Designing a minibinder for a PIN family toxin

The target is a putative PIN family toxin from a Desulfovibrionales toxin-antitoxin system, possibly a single domain of it: MIVVIDTNVLVSGMINPHGPPGRLVDLLRSGALRLAVDDRILAEYVDVLNRPRLSRYFASTDLAQIVDYLRCGSMHVLVRRHIRDLPDQSDAPFLEVAMDAKVPLITGNIRHYPDEWRQECAILKPADFLNSLSDT

The starting design is a 90-residue helical minibinder: GEEEEEEEELLQLLLEALNGDGDEELRQEILEAFEEVPPESGAEAMSIAAELFGPEAAYALLRRLFDEVTDPELRRKMRAVMEAFREEYQ

Backbone model:
Amino acid sequence: MIVVIDTNVLVSGMINPHGPPGRLVDLLRSGALRLAVDDRILAEYVDVLNRPRLSRYFASTDLAQIVDYLRCGSMHVLVRRHIRDLPDQSDAPFLEVAMDAKVPLITGNIRHYPDEWRQECAILKPADFLNSLSDT
Amino acid sequence: GEEEEEEEELLQLLLEALNGDGDEELRQEILEAFEEVPPESGAEAMSIAAELFGPEAAYALLRRLFDEVTDPELRRKMRAVMEAFREEYQ
């Protein structure tokens, strides 16, 4: 199964392995879940994961393994459609990749994505996505 | 040490609330975690949450938590955290 996750979900999962974001990180590590990314998303992941203020709280200290997985284990997407007029335009790469790959976007910040985009792309909180897997 | 572990626990709970709906049970766990740390650690955890989710979302959570506190000592501690957070993000 392939999804897009925002950076905040990834970092939250690295800090707290027991909550829903941590469950997503476990699924990524096992290969049960795979990310769709582009170069902008991957660069943001690497930048944030390497911030000492955040990484000091990571449950796992092997950042090189995680970064290698993100680079080598992800589906790389070449985005064709560019979205403008988001409340926070820094969110555009995540939505663009999710729409182009036709996969869910997982985010804690649902409010960053106006309703018209939620009709074109599944946009879910981490717990809601995980619950959908068990509900069939 | 011990203060770092308690700060880490508080941060973990804050992130869980910000990634979800933050139900009443989770908010009570957060308040208990705030009791275990000095105000400086509470402010640092809130600052990290603000770095990830934005200062408006982090402050809204902190304000909601404060509105639920009845214990005078915890209210005083939480007020100090709110003040330190406001000074950083003014």

The site has two neighboring parts. Binder helix 1 lies against target S12, I15, N16 and Y57, with target prolines P20 and P21 near its end. Binder helix 3 covers target N8 and V11 and faces a positively charged stretch containing target R51, R53 and R56. All structures and binding outcomes here are computed, not measured. At each step, a script makes a few substitutions in the running best.

Step 1 is D21Y+I48A, and this variant is predicted to bind more strongly than the start. Binder D21, in a loop, has no steady target contact, whereas tyrosine rests against target P20, P21, P126 and A127. Aromatic rings generally pair well with prolines. In helix 3, I48A gives up most of the packing against target R53 and Y57. Target R53 also loses its salt bridge to binder E44 and its hydrogen bond to binder S47, while E44 moves against target R56. The tyrosine is a plausible source of the gain, but the two substitutions are not tested apart. Both carry forward.

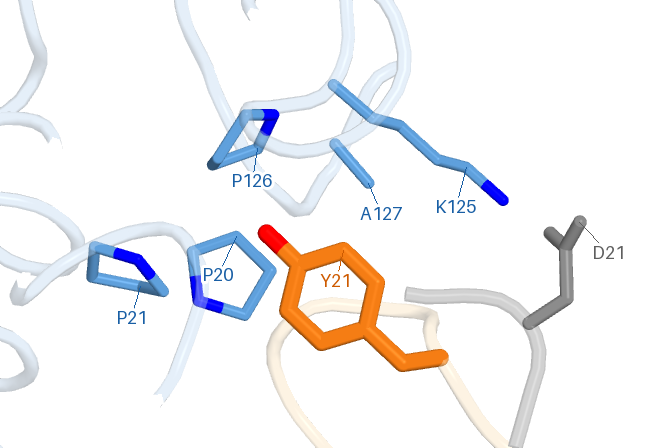
D21Y near target P20, P21, P126 and A127, with the old side chain gray, the new one orange and target residues blue. In every panel, a dashed line is a polar contact in that particular model; the discussion ignores those that don't recur across predictions.

In step 2, the E7A+N19E variant, modelled with the target, appears to be a far weaker binder. Both positions are in helix 1. Alanine cannot keep binder E7's salt bridge to target R56 or its hydrogen bond to target Y57. N19E puts a charge where a neutral amide hydrogen bonds to target S12. Either could matter, but the model finds no reliable placement for the variant, so its new contacts are unknown. Neither is kept.

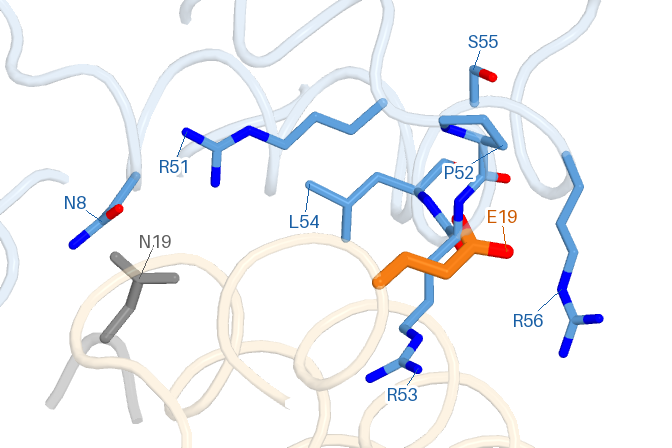
N19E, overlaid on the earlier pose, with target N8, R51, R53 and R56.

Step 3 brings Q12E+L15N, and here's the deal: predicted binding is much worse, with no dependable pose. Binder Q12 hydrogen bonds to the backbone of target I15 and lies against target I15 and N16. Glutamate has a similar shape but lacks the amide's donor group. L15N makes a nonpolar contact with target S12 and I15 polar, which probably suits that patch poorly. Both are dropped.

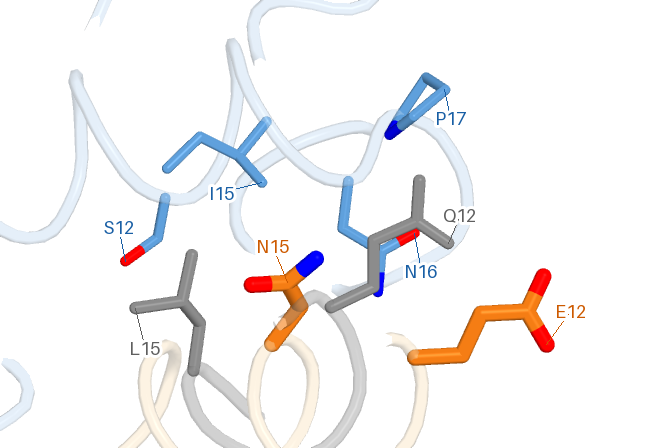
Q12E+L15N beside target S12, I15, N16 and P17.

In step 4, the binder with E7D+E51Q is predicted to fall far short of the running best. Aspartate keeps the charge at binder position 7 but may not reach target R56 and Y57. In helix 3, binder E51 lies against target R51, R53 and L54 and forms a salt bridge with R51, which neutral glutamine cannot do. The variant's pose is uncertain, and it is set aside.

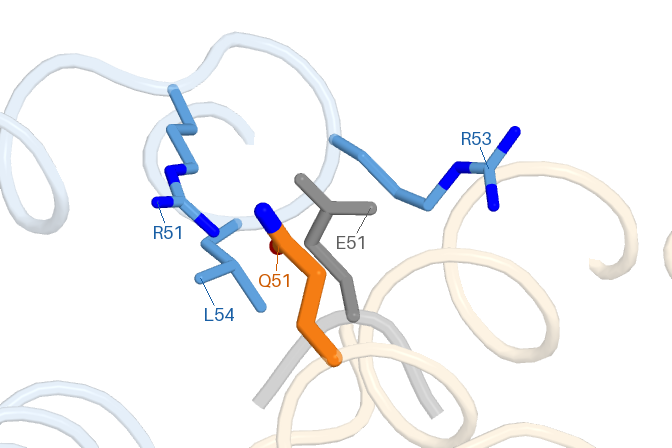
E51Q, overlaid on the earlier pose, with target R51, R53 and L54.

Step 5's E51Q+Y89V variant is expected to show far weaker binding than the running best. The same charge goes, this time along with the hydroxyl of binder Y89, in helix 5, which hydrogen bonds to target R53. Losing partners for two arginines may explain the result, though there is no trustworthy complex to check. The running best stands.

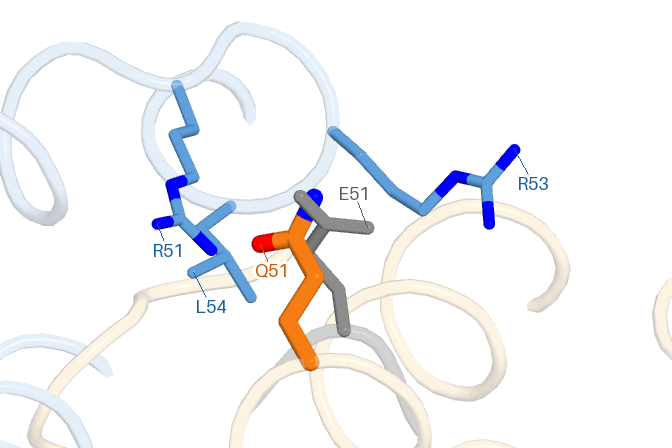
E51Q among target R51, R53 and L54, superimposed on the earlier pose.

In step 6, L15V+Y21D+V81I looks much weaker when modelled with the target, and its placement is unclear. Valine has less reach than binder L15 toward target S12 and I15, and Y21D takes the ring off the target prolines. Binder V81, in helix 5, has no lasting target contact, so the other two are the likelier causes. None is kept.

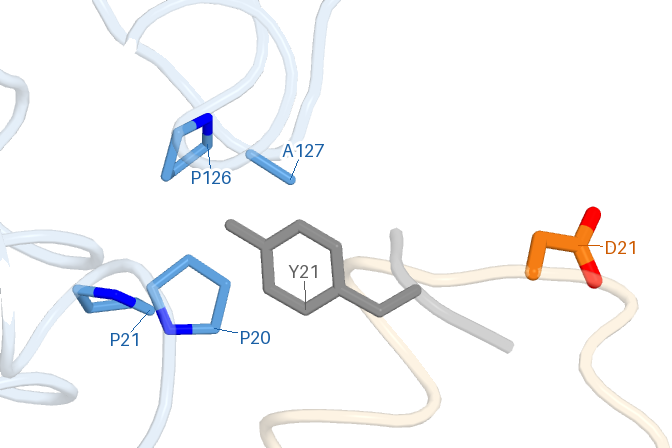
Y21D, overlaid on the earlier pose, with target P20, P21, P126 and A127.

Step 7 tries Y21L+I30M+M46L, and the computed verdict is much worse binding. Leucine is hydrophobic but offers the target prolines no flat ring. Binder I30 and M46, in helices 2 and 3, do not steadily touch the target, though changing them could disturb the binder's own packing. Without a reliable pose the cause stays open, and all three are discarded.

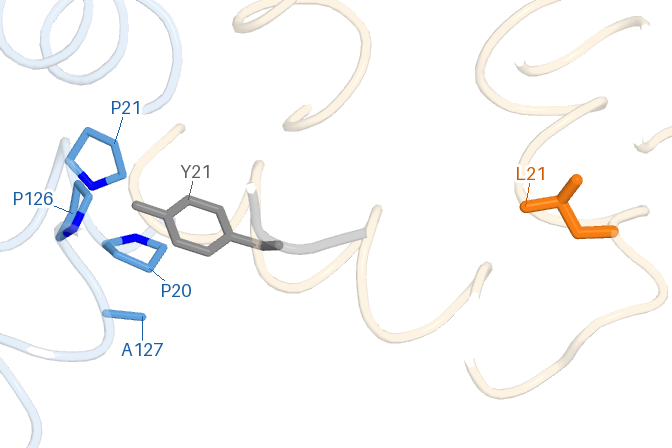
Y21L by target P20, P21, P126 and A127, superimposed on the earlier pose.

In step 8, the binder with L15Y+A48W is predicted to underperform the running best by a wide margin. Binder L15 already fits against target S12 and I15, and binder A48 only grazes target R53, L54 and Y57. Large aromatics here may crowd the interface, although the model gives no firm arrangement to show it. Neither carries forward.

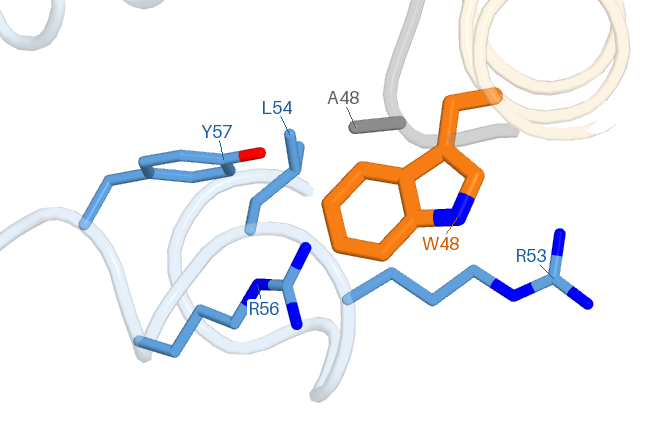
A48W beside target R53, L54, R56 and Y57.

Step 9's L11I+E51Q variant is expected to bind far more weakly, again with no convincing pose, and is dropped. L11I moves a branch closer to the backbone, possibly spoiling the fit against target I15 and Y57. E51Q removes the salt bridge to target R51. Three poor variants now share it, which suggests the charge matters, though it never changes alone.

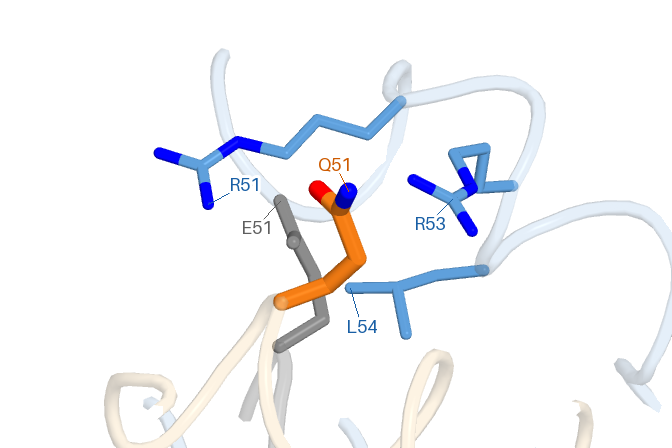
E51Q with target R51, R53 and L54.

In step 10, S47E+A48Y models as a much weaker binder and is not kept. Binder S47 lies against target R53, so glutamate would seem a natural partner. But tyrosine at binder position 48, like tryptophan before it, may be too bulky beside target L54 and Y57. The pose is too uncertain to separate these effects.

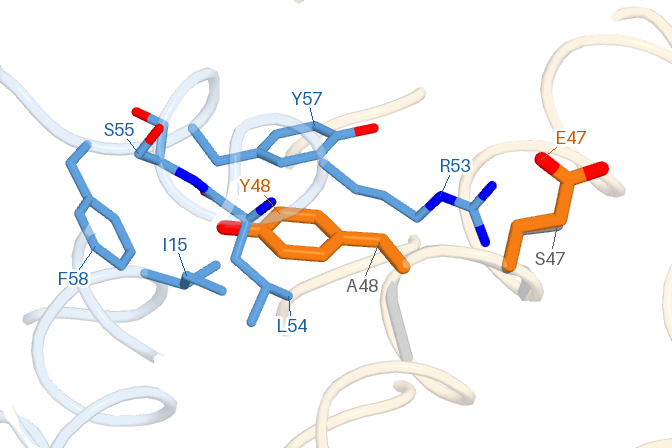
S47E+A48Y, overlaid on the earlier pose, with target R53, L54, Y57 and F58.

With E44L+L52H+F53L in step 11, the prediction is far worse binding and no settled complex. E44L gives up a salt bridge to target R56. L52H brings a polar ring to a spot where leucine meets target N8, V11 and L54, and F53L shrinks the side chain covering target N8. Any of these could contribute, and the running best is unchanged.

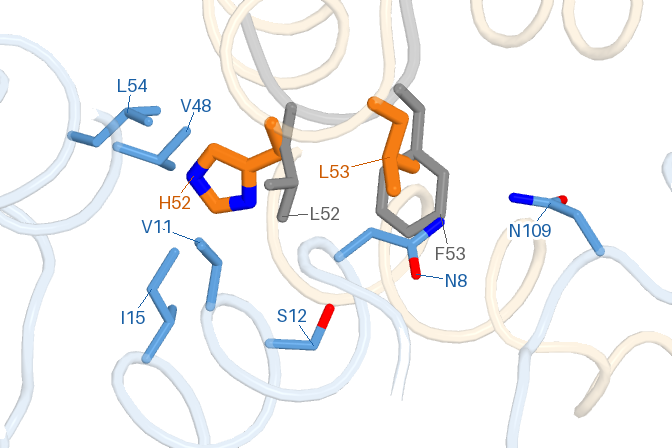
L52H+F53L near target N8, V11, V48 and L54.

In step 12, the binder with E44M+F53R is predicted to trail far behind the running best. Methionine still touches target R56 but cannot form the salt bridge. The new binder arginine still touches target N8, yet adds positive charge near an arginine-rich surface. Farther off, hydrogen bonds from binder N19 to target S12 and from the binder G20 backbone to target K125 disappear. Keeping contact while changing charge seems not to be enough, and both substitutions are dropped.

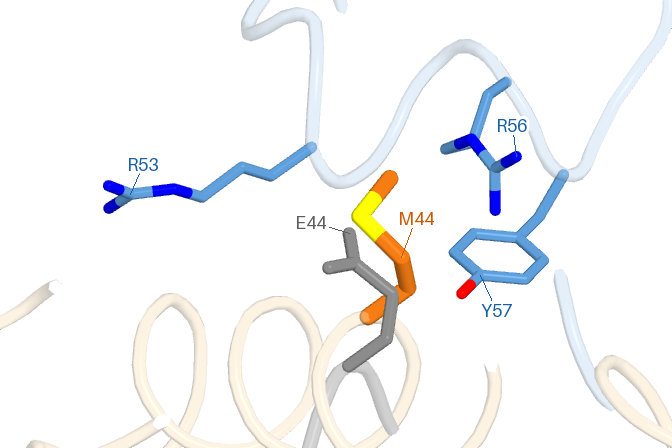
E44M beside target R53, R56 and Y57.

Step 13's E8L+A17P+Y21E variant is expected to show much weaker binding and is set aside. E8L changes a contact with target Y57. Binder A17 has no steady target contact, but proline may break helix 1, while Y21E offers the nonpolar target prolines a charge in place of a ring. No dependable pose emerges to tell these apart.

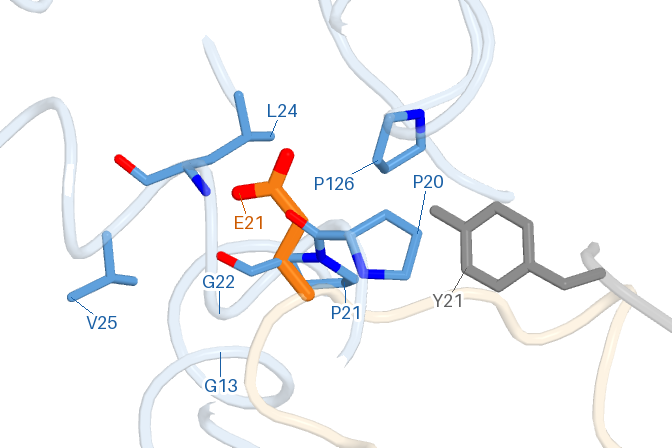
Y21E, overlaid on the earlier pose, with target P20, P21 and P126.

In step 14, E44Y+E51W appears far weaker in the model, which cannot place it reliably. The two binder glutamates form salt bridges with target R56 and R51, respectively. Aromatic rings can stack on arginines, but here they seem a poor trade for negative charge. The glutamates stay.

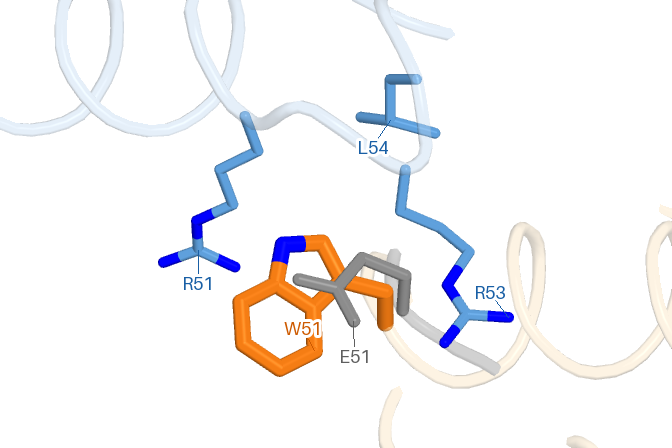
E51W with target R51, R53 and L54.

Here's how E16R+L52A fares in step 15: predicted binding is much worse, and the pose is unresolved. Binder E16 only brushes target N16, whereas binder L52 fills space against target N8, V11 and L54. A gap left by alanine is the simpler explanation, though the charge reversal could contribute. Neither is kept.

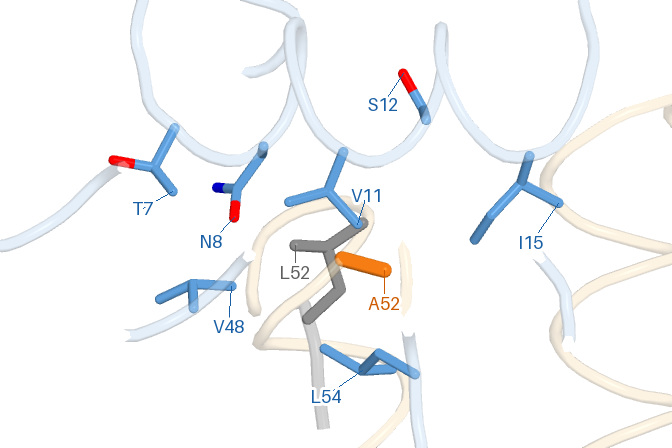
L52A near target N8, V11, V48 and L54.

In step 16, the binder with E9R+E16L+S47A is predicted to outbind the running best. Binder position 9 has no steady target contact before or after. Leucine at 16 still brushes target N16 and now also grazes target G19 and P20. Alanine at 47 keeps the contact with target R53 and generally favors a helix more than serine does. Binder E44 regains its salt bridge to target R53 and binder N19 meets target P21 again, while contacts with target K125 and P126 fade. No single substitution can take the credit, and all three carry forward.

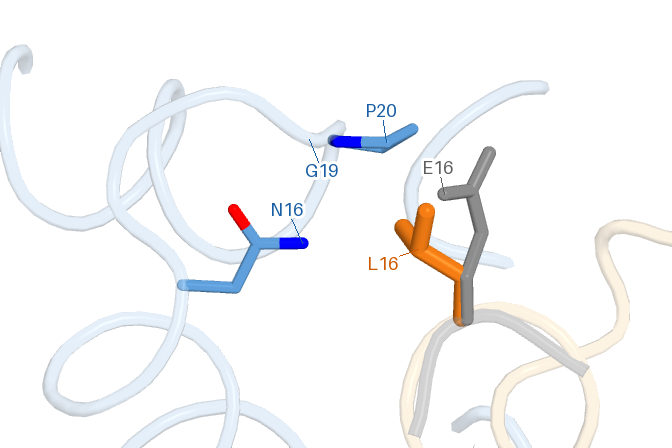
E16L beside target N16, G19 and P20.

Step 17's E8L+V37A variant is expected to bind more strongly than the new running best. Binder position 8 lies against target Y57 either way, but leucine plausibly suits the ring better than glutamate. Binder position 37, in a loop, makes no steady target contact in either form. Binder A48 also shifts from target R53 toward Y57. Both substitutions are kept, which suggests that step 13 suffers from A17P or Y21E more than from E8L.

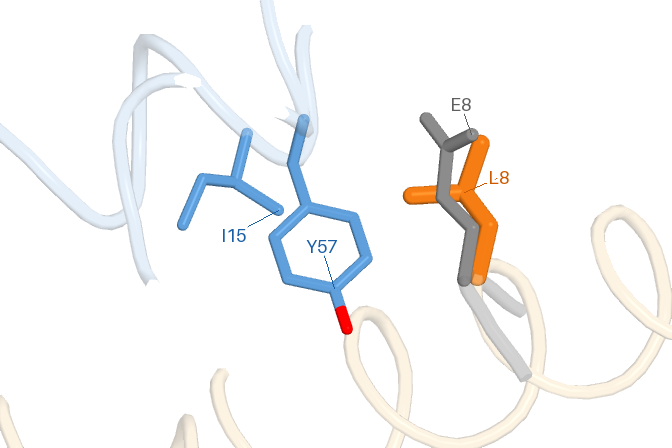
E8L beside target I15 and Y57.

The overall best is E8L+E9R+E16L+D21Y+V37A+S47A+I48A, which has a confidently modelled interface and is predicted to bind far better than the start: GEEEEEELRLLQLLLLALNGYGDEELRQEILEAFEEAPPESGAEAMAAAAELFGPEAAYALLRRLFDEVTDPELRRKMRAVMEAFREEYQ

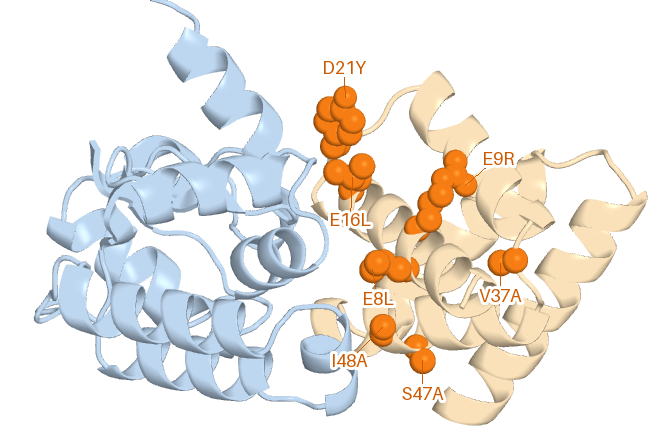
The final complex, with the target pale blue, the binder pale orange and side chains that differ from the start as orange spheres.

The predictions favor a nonpolar center with charged partners beside it, though substitutions always come in groups, so each position's role is inferred. Binder leucines 8, 11 and 15 cover target Y57 and I15, binder L16 meets target G19, and binder L52 and F53 together cover target N8, V11 and L54. The neutral amides of binder Q12 and N19 supply hydrogen bonds to the target I15 backbone and S12. Tyrosine looks preferable at binder position 21, with some doubt, since it is not among the final design's steady contacts.

Opposite target R51, R53 and R56, the predictions favor glutamates at binder positions 7, 44 and 51, joined by E88 in the final model, with small alanines at 47 and 48. They argue against neutralizing or shortening the acids at 7, 44 and 51, placing large aromatics at 48, replacing the leucines at 15 and 52, or putting proline in helix 1.